# Editing an antibody Fv against an IS30-like helix-turn-helix domain

The target is an IS30-like transposase helix-turn-helix domain-containing protein from Oscillospiraceae, and the sequence may cover just one domain. The site is mostly helical, mixing aromatic and basic side chains, with neighbouring loops completing the surface.

Target sequence: MAKHMTQDDRKVLEARYNAGQSVAGIARAMSFNYSTIYKELKRGDTGKMDANGRAGYSAELGQKRLYNAKQRLRYRADCPEE

Starting Fv: VH: QVQLQESGAELVRPGASVKLSCKASGYNFTDSLMNWVKQRPGQGLEWIGNIDAQDGITNYNQKFKDKATLTVDKSSNTAYIQLSSPTSEDSAVYYCTRMDKGPPYWGQGTTLTVSA VL: DIQLTQSPALMSASPGEKVTMTCSASSSVDSIYWYQQKPRSSPKPWIYLEDNLASGVPARFSGSGSGTSYSLTISSMEAEDAATYYCQQPDVSTSTFGGGTKLELK

Here is the predicted structure of the unmutated complex.
């Protein structure tokens, strides 16, 4: 069963990632599948290189983009066909 | 630009241990897993195992646990696969590949031929 | 270990036909990757994280699915699409590949 990432999980991911931990180490420590971690890193990608020489990640940005995606689905479901 | 450069083709006799290499560039070597994949001529893809370049922790396909040993050298950004007691069943192309949040990256493959 | 079963093992399509192939997992997986391989060539990343096209992949390709059922679709077959396609579940502890679907030009 795929485990869903909470906002607290995103904050833990951000802290571990900023500390330079490998994605494999993070996945083991947090009990998430690789694809779950990679999907979140893609979602919260800052577009900038971080201090560890890899693509930056922001838990705040990840949460915001997930929230915005959910609001678009609710909006489409609530709108009449026109 | 991520690149995975694998060592050249190898021809070995049965039983003669062989070590293939995969040199990484264009990313921080210690921030992801290196995977190894085997493909025999005319056959599908088989996952051999992976190694976390940061701490050396490995995972193996049970089929290859007694055949393959995965290691890394952080100073040269190089991953290795050592094959023990090779037989003709080990003749194949060996790929190194790394996972990323984008498309995975693959080396060009190393052809290993095991013949008497 | 999660078994991946690709269906069909072999198929053919004429130019312009819609093509759909499937990858079924023995238990739920988080994501599926797809690879295209032509004879005497290394596998090429094609679709990653179940529905993202790799760089240079034509827009006629798409990926979809969740849980135990995933598919790769070509909206309109072209001759260059004839190849073998492999799916992979990229679990960190035991990754697995499907057996492949060979797509031939009819």
């Amino acid at each position: 069963m795929a485990k869903h990432m909470t906002q607290d999980d995103r904050k833990v991911l951000e802290a571990r990632y900023n500390a330079g931990q490998s994605v494999a180490g993070i996945a083991r420590a947090m009990s998430f599948n690789y694809s779950t971690i990679y999907k979140e890193l893609k979602r919260g990608d800052t577009g900038k290189m971080d201090a560890n020489g890899r693509a930056g990640y922001s838990a705040e940005l990840g949460q915001k983009r997930l929230y915005n995606a959910k609001q678009r689905l609710r909006y489409r479901a609530d709108c009449p066909e026109e | 630009q991520v690149q995975l450069q694998e060592s050249g083709a190898e021809l070995v006799r049965p039983g003669a241990s062989v070590k293939l290499s995969c040199k990484a560039s264009g990313y921080n070597f210690t921030d992801s897993l290196m995977n190894w994949v085997k493909q025999r001529p005319g056959q599908g893809l088989e996952w051999i195992g992976n190694i976390d370049a940061q701490d050396g922790i490995t995972n193996y396909n049970q089929k290859f646990k007694d055949k393959a040993t995965l290691t890394v050298d952080k100073s040269s950004n190089t991953a290795y696969i050592q094959l023990s007691s090779p037989t003709s069943e080990d003749s194949a192309v060996y790929y190194c590949t790394r996972m990323d949040k984008g498309p995975p990256y693959w080396g060009q493959g190393t052809t290993l031929t095991v013949s008497a | 270990d999660i078994q991946l079963t690709q269906s069909p093992a072999l198929m053919s399509a004429s130019p312009g036909e819609k093509v759909t192939m499937t990858c079924s997992a023995s238990s739920s997986v988080d994501s599926i990757y797809w690879y295209q391989q032509k004879p005497r060539s290394s596998p090429k990343p094609w679709i990653y994280l179940e529905d993202n096209l790799a760089s240079g992949v034509p827009a006629r390709f798409s990926g979809s699915g969740s849980g135990t059922s995933y598919s790769l679709t070509i909206s309109s077959m072209e001759a260059e699409d004839a190849a073998t396609y492999y799916c992979q579940q990229p679990d960190v502890s035991t990754s697995t590949f499907g057996g492949g679907t060979k797509l031939e030009l009819k």

Heavy- and light-chain residues carry H: and L:, target residues have no prefix, and numbering is sequential along each chain. All structures and binding changes here are computed predictions, not experimental observations.

In the starting model, the heavy chain meets the stretch from Gly20 to Arg28 and reaches Arg54. The light chain lies along Asn33 to Lys39, while CDR-H3 meets Tyr34, Tyr38 and Lys42. Each mutant is built on, and compared with, the best design so far.

## 1. H:Asp52→Ser

H:Asp52→Ser is predicted to destabilize the complex severely. This CDR-H2 aspartate hydrogen-bonds to Ser22, rests against Ala24 and forms a salt bridge with Arg28. The mutant yields no reliable binding arrangement, so its contacts cannot be read, but a short, neutral serine probably cannot replace the carboxylate.

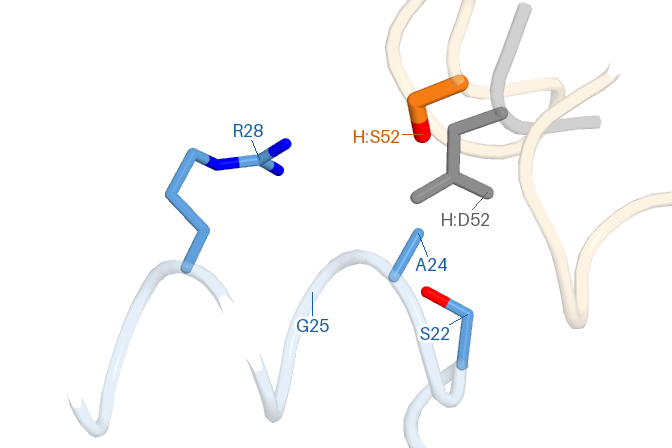
H:Asp52→Ser beside Ser22, Ala24, Gly25 and Arg28, with the old side chain gray, the new one orange and target residues blue. The close-ups each come from a single predicted structure, whose polar contacts are dashed; some don't hold up in repeat predictions, and the text doesn't count them.

## 2. H:Gln54→Asn + L:Pro90→Phe

With H:Gln54→Asn + L:Pro90→Phe, predicted binding is weaker. In CDR-H2, glutamine hydrogen-bonds to the backbone of Gly20 and Ser22 and lies against Gln21 and Ser22. Asparagine, one methylene shorter, only grazes Ser22. In CDR-L3, phenylalanine presses on Tyr34, which proline merely brushed. The lost hydrogen bonds are a plausible cause, though the edits cannot be separated.

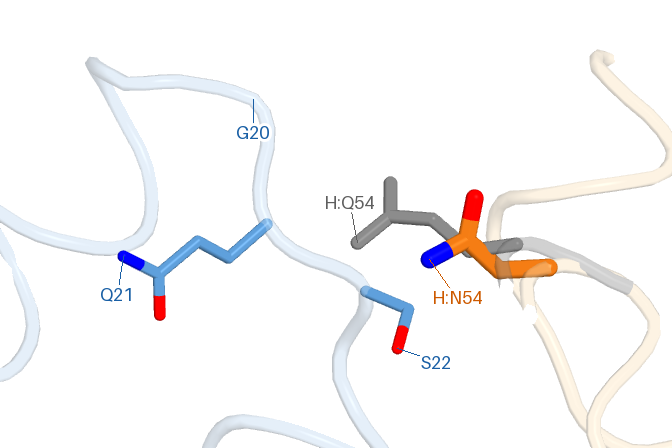
H:Gln54→Asn with Gly20, Gln21 and Ser22.

## 3. H:Lys101→His

H:Lys101→His gives a better predicted binder and is carried forward. The CDR-H3 lysine lies against Tyr38 and Lys42 and pairs with Asp45. Histidine gives up that salt bridge, keeps the other two contacts and adds Leu41, while L:Asn52 now meets Lys42. A largely neutral ring may suit these aromatic and aliphatic neighbours better than a positive charge beside Lys42.

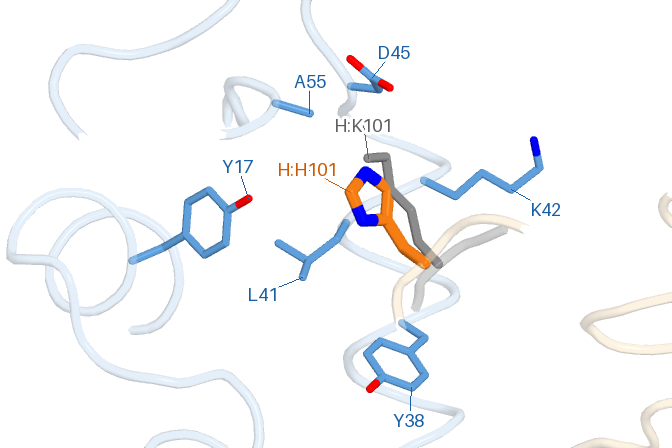
H:Lys101→His among Tyr38, Leu41, Lys42 and Asp45.

## 4. H:Leu33→Val + H:Asp100→Lys

The pair H:Leu33→Val + H:Asp100→Lys makes predicted binding much weaker. Beforehand, the CDR-H1 leucine sits against Ala24 and Tyr34, and the CDR-H3 aspartate hydrogen-bonds through its backbone to Tyr38. Afterwards, the complex has no dependable model. Reversing a charge near a basic surface could be costly, but either edit may contribute.

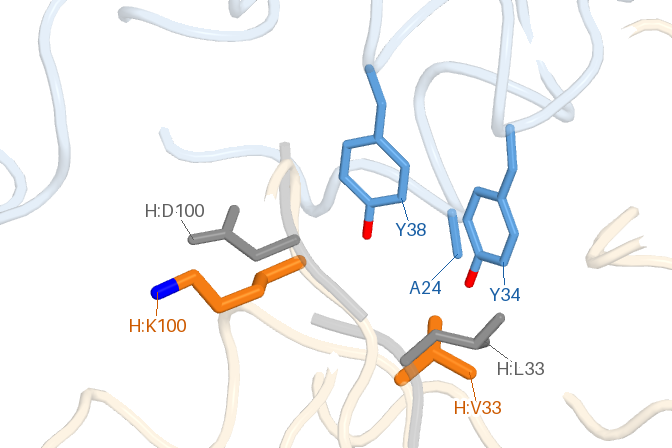
H:Leu33→Val + H:Asp100→Lys with Ala24, Tyr34 and Tyr38.

## 5. L:Ser93→Met

L:Ser93→Met leaves predicted binding essentially unchanged and is not kept. Neither residue makes a lasting target contact from this CDR-L3 position, so the longer side chain seems to have nothing to engage. L:Asp30 stops resting on Asn33, at no evident cost.

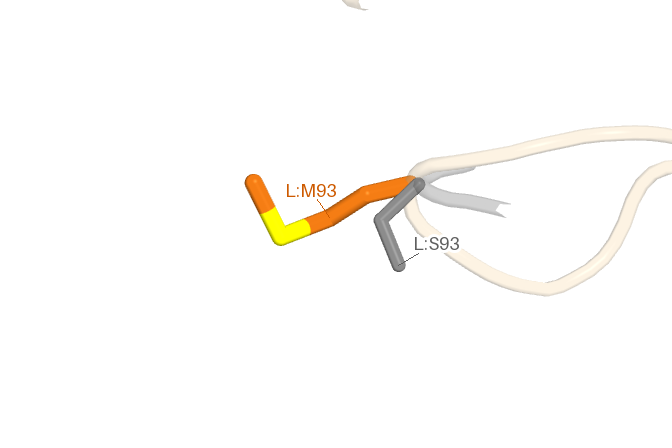
L:Ser93→Met, with no target residue close enough to draw.

## 6. L:Pro90→Asn + L:Val92→Thr

Together, L:Pro90→Asn + L:Val92→Thr are predicted to stabilize the complex, and both join the best design so far. Asparagine brushes Tyr34 and Ser35, as proline did, and also Tyr38. Threonine exchanges valine's firm contact with Tyr34 for light ones with Asn33 and Tyr34.

Between them, L:Asp91 gains a backbone-to-backbone hydrogen bond with Tyr34, although packing is lost elsewhere, including H:Met99 on Tyr38. Removing proline's constraint may let CDR-L3 settle against the target, but neither edit can be credited alone.

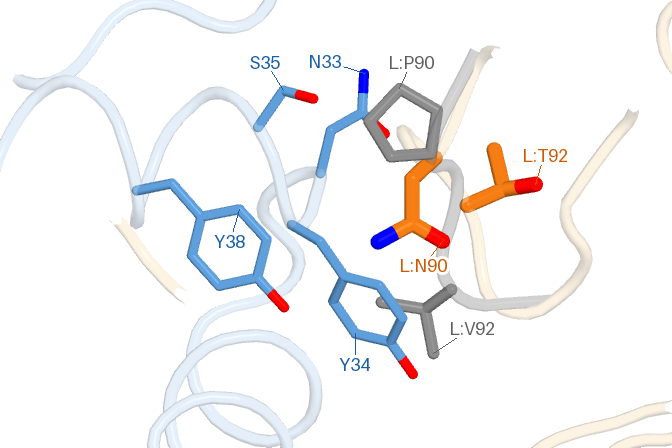
L:Pro90→Asn + L:Val92→Thr beside Asn33, Tyr34, Ser35 and Tyr38.

## 7. L:Asn52→Ser

Predicted binding is about the same with L:Asn52→Ser, so asparagine stays. In CDR-L2, it rests against Lys42, whereas serine hydrogen-bonds to that lysine. The two small polar residues appear to offer comparable ways of meeting it.

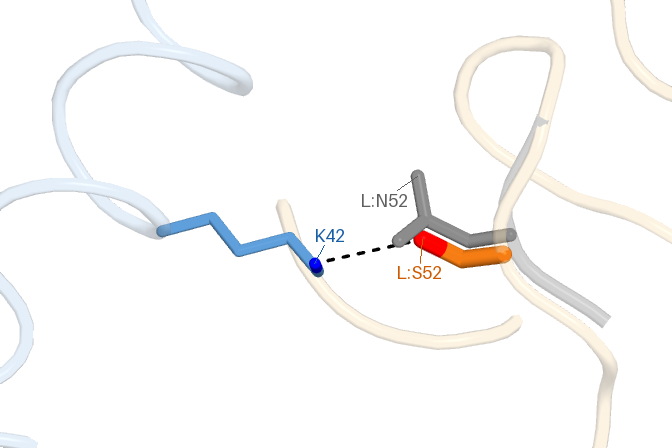
L:Asn52→Ser next to Lys42.

## 8. L:Ser93→Ala

L:Ser93→Ala makes no appreciable difference to predicted binding and is set aside. Serine now just grazes Tyr34, and alanine does likewise. Along with the methionine result, this suggests a peripheral position whose hydroxyl contributes little.

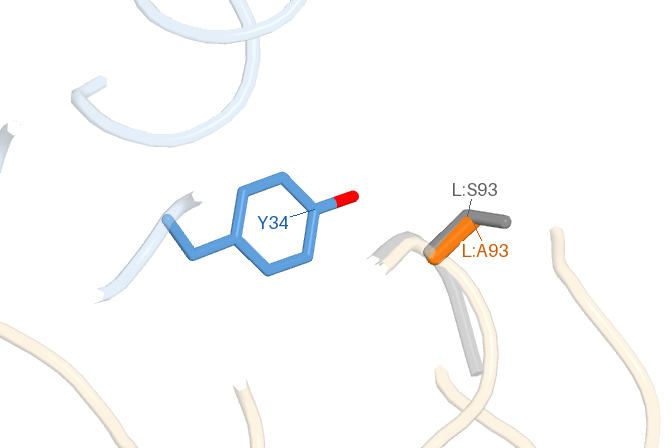
L:Ser93→Ala near Tyr34.

## 9. H:Gln54→Thr

H:Gln54→Thr is a far poorer predicted binder. Threonine loses glutamine's hydrogen bonds to the Gly20 and Ser22 backbone, retaining only a faint touch on Ser22, and H:Ile57 comes away from Arg28. With no accompanying edit, the loss traces to position 54. Polarity without reach seems insufficient, as the asparagine mutant also suggested.

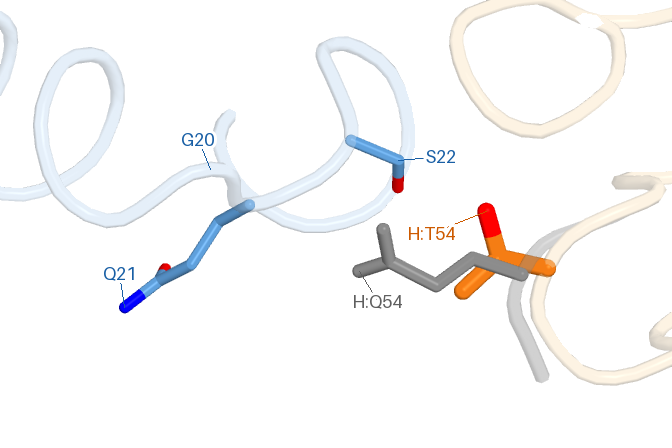
H:Gln54→Thr with Gly20, Gln21 and Ser22.

## 10. H:Leu33→Val

On its own, H:Leu33→Val is predicted to destabilize the complex. Valine keeps leucine's contact with Ala24 but no longer reaches Tyr34, while H:Asp52 regains its packing on Ala24. The shorter, β-branched side chain may fit poorly here. The penalty is smaller than in mutant 4, hinting that H:Asp100→Lys added to that loss, although the background has since changed.

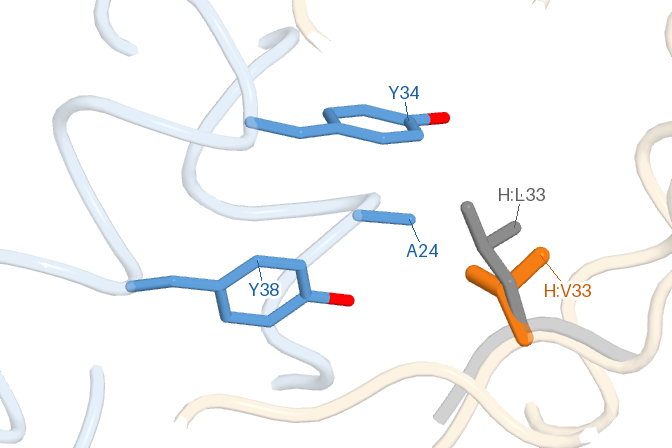
H:Leu33→Val with Ala24, Tyr34 and Tyr38.

## 11. L:Ser31→Ile

L:Ser31→Ile sharply weakens predicted binding. The CDR-L1 serine lightly touches Ser35 and Lys39, whereas isoleucine lies against Tyr34 and Tyr38, and the whole Fv shifts. H:Asp31 loses its backbone hydrogen bond with Val23 and its salt bridge with Arg54, meeting Gln21 and Ser22 instead. The added bulk seems to gain local packing by pulling the wider interface out of register.

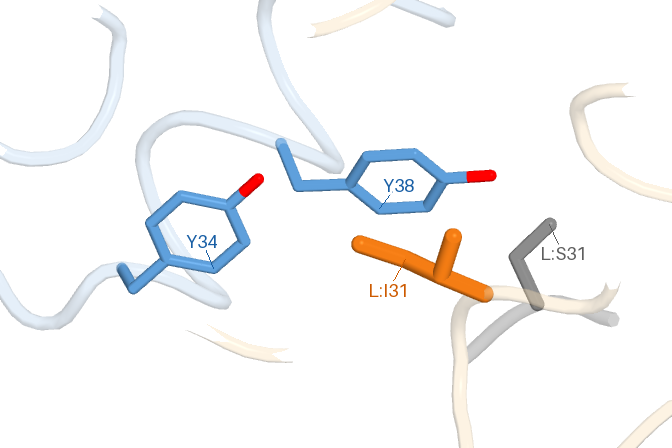
L:Ser31→Ile with Tyr34 and Tyr38, the old binder overlaid on the new pose.

## 12. L:Asn90→Tyr + L:Thr92→Val

Combining L:Asn90→Tyr + L:Thr92→Val produces a much poorer predicted binder. Tyrosine presses on Tyr34 and Tyr38, which asparagine only brushed, and H:Met99 regains Tyr38. Valine grazes Asn33 and Tyr34 just as threonine did. These contacts do not explain the loss. Both mutants with an aromatic ring at L:90 fare badly, which may reflect crowding, but each carries a second edit.

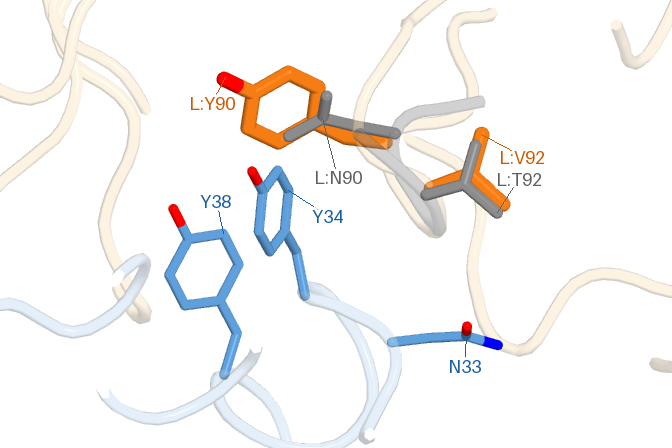
L:Asn90→Tyr + L:Thr92→Val beside Asn33, Tyr34 and Tyr38.

## 13. H:Asp31→Phe

Predicted binding is stronger with H:Asp31→Phe, which becomes the best design so far. This CDR-H1 position keeps its backbone hydrogen bond with Val23 and its packing on Arg54. The salt bridge to that arginine goes, but the ring adds contacts with Gly20 and Asn52. Covering more of these loops probably outweighs an ion pair that must compete with water.

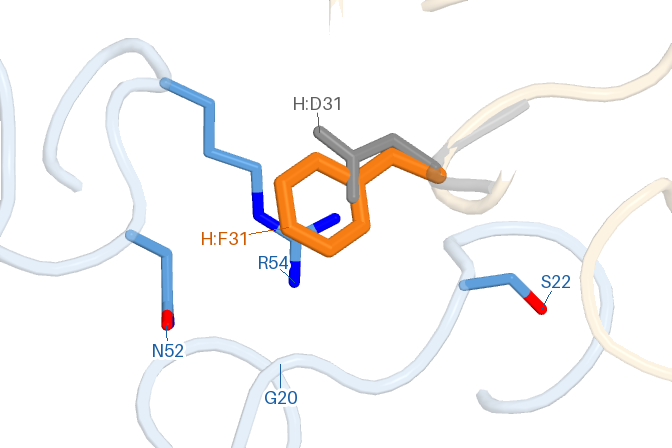
H:Asp31→Phe among Gly20, Ser22, Asn52 and Arg54.

## 14. H:Asp100→Ala

H:Asp100→Ala is predicted to destabilize the complex. By now the aspartate only skims Val23 and Tyr38, and alanine skims Tyr38 alone. H:Met99 regains Tyr38, while L:Asn52 loses a hydrogen bond to Lys42. Such slight direct contacts explain little. The carboxylate may support CDR-H3 or complement the target's positive charge, which would also fit the lysine result.

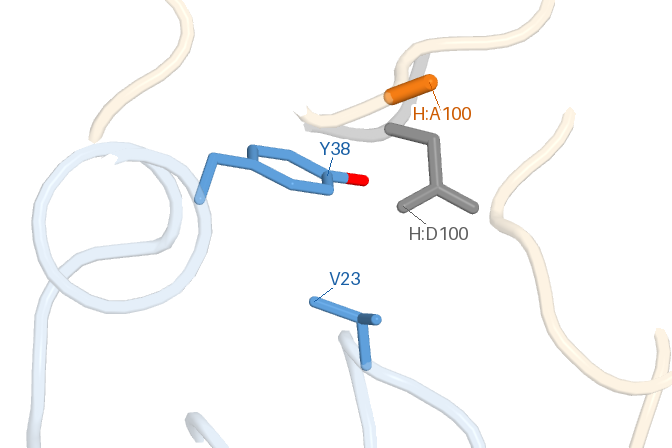
H:Asp100→Ala near Val23 and Tyr38.

## 15. H:Gln54→Tyr

H:Gln54→Tyr gives a poorer predicted binder. Tyrosine preserves packing on Gln21 and Ser22 but forms neither hydrogen bond to the target backbone, and L:Asn52 loses its hold on Lys42. Every replacement tried here forfeits those backbone bonds, pointing to glutamine's combination of length and a terminal amide.

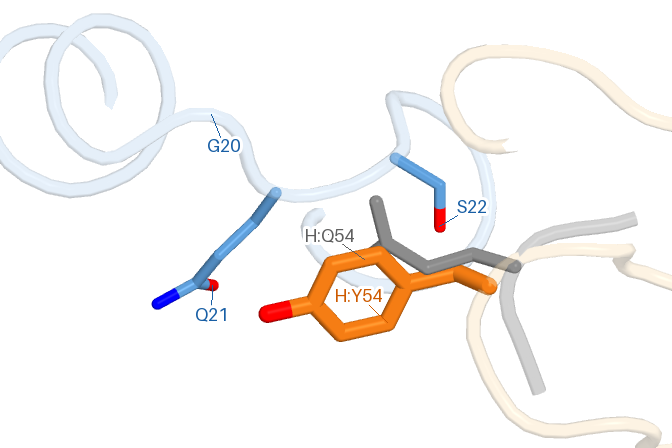
H:Gln54→Tyr with Gly20, Gln21 and Ser22.

## 16. H:Leu33→Ser

With H:Leu33→Ser, predicted binding hardly moves, and leucine is retained. Serine loses Tyr34 and only grazes Ala24. Losing Tyr34 therefore cannot by itself explain valine's penalty. Branching near the backbone may be the problem, but the contacts leave this unresolved, and the backgrounds differ.

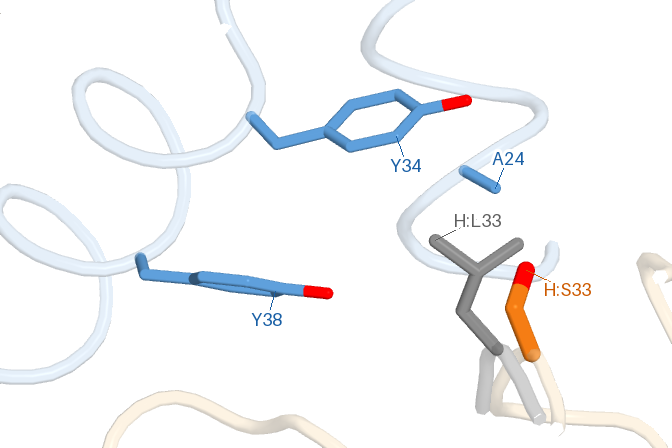
H:Leu33→Ser with Ala24, Tyr34 and Tyr38.

## The final design

The best design overall is mutant 13, carrying H:Asp31→Phe + H:Lys101→His + L:Pro90→Asn + L:Val92→Thr. Its predicted binding is much stronger than that of the starting Fv, and its interface is modelled with confidence.

Final Fv: VH: QVQLQESGAELVRPGASVKLSCKASGYNFTFSLMNWVKQRPGQGLEWIGNIDAQDGITNYNQKFKDKATLTVDKSSNTAYIQLSSPTSEDSAVYYCTRMDHGPPYWGQGTTLTVSA VL: DIQLTQSPALMSASPGEKVTMTCSASSSVDSIYWYQQKPRSSPKPWIYLEDNLASGVPARFSGSGSGTSYSLTISSMEAEDAATYYCQQNDTSTSTFGGGTKLELK

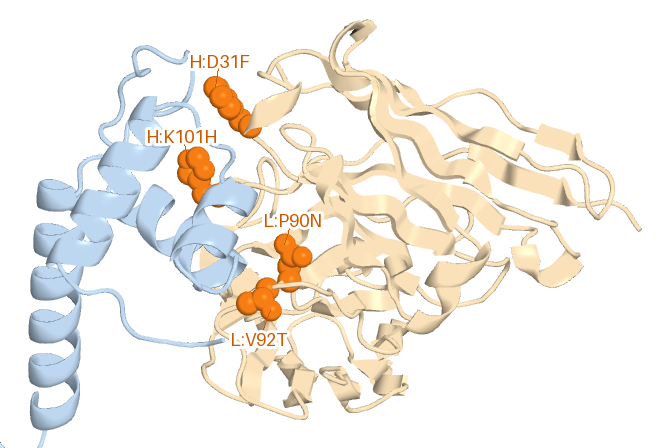
The final complex, with the target pale blue, the binder pale orange and side chains that differ from the start as orange spheres.

## What this target wants

The predictions favor a precise polar fit in CDR-H2. H:Asp52 supplies a carboxylate for Ser22 and Arg28, and H:Gln54 an amide long enough to reach the backbone of Gly20 and Ser22. They also favor rings over the original salt bridges at two positions: H:Phe31 against Gly20, Asn52 and Arg54, and H:His101 against Tyr38 and Leu41.

In CDR-L3, the modest, polar L:Asn90 and L:Thr92 are favored as a pair. In the final model, this loop hydrogen-bonds to Ser35 through the L:Asn90 backbone and through L:Asp91. H:Asp55 pairs with Arg28 and L:Glu50 with Lys39, while L:Asp30 hydrogen-bonds to Asn33, Thr36 and Lys39, though none of these three binder residues was varied.

The predictions argue against removing the acid at H:52 or H:100, replacing H:Gln54, and placing isoleucine at L:31 or valine at H:33. Aromatic rings at L:90 are also suspect. Serine is tolerated at H:33 and L:52, as are alanine and methionine at L:93. Extra packing on Tyr34 and Tyr38 is not in itself a route to stronger predicted binding.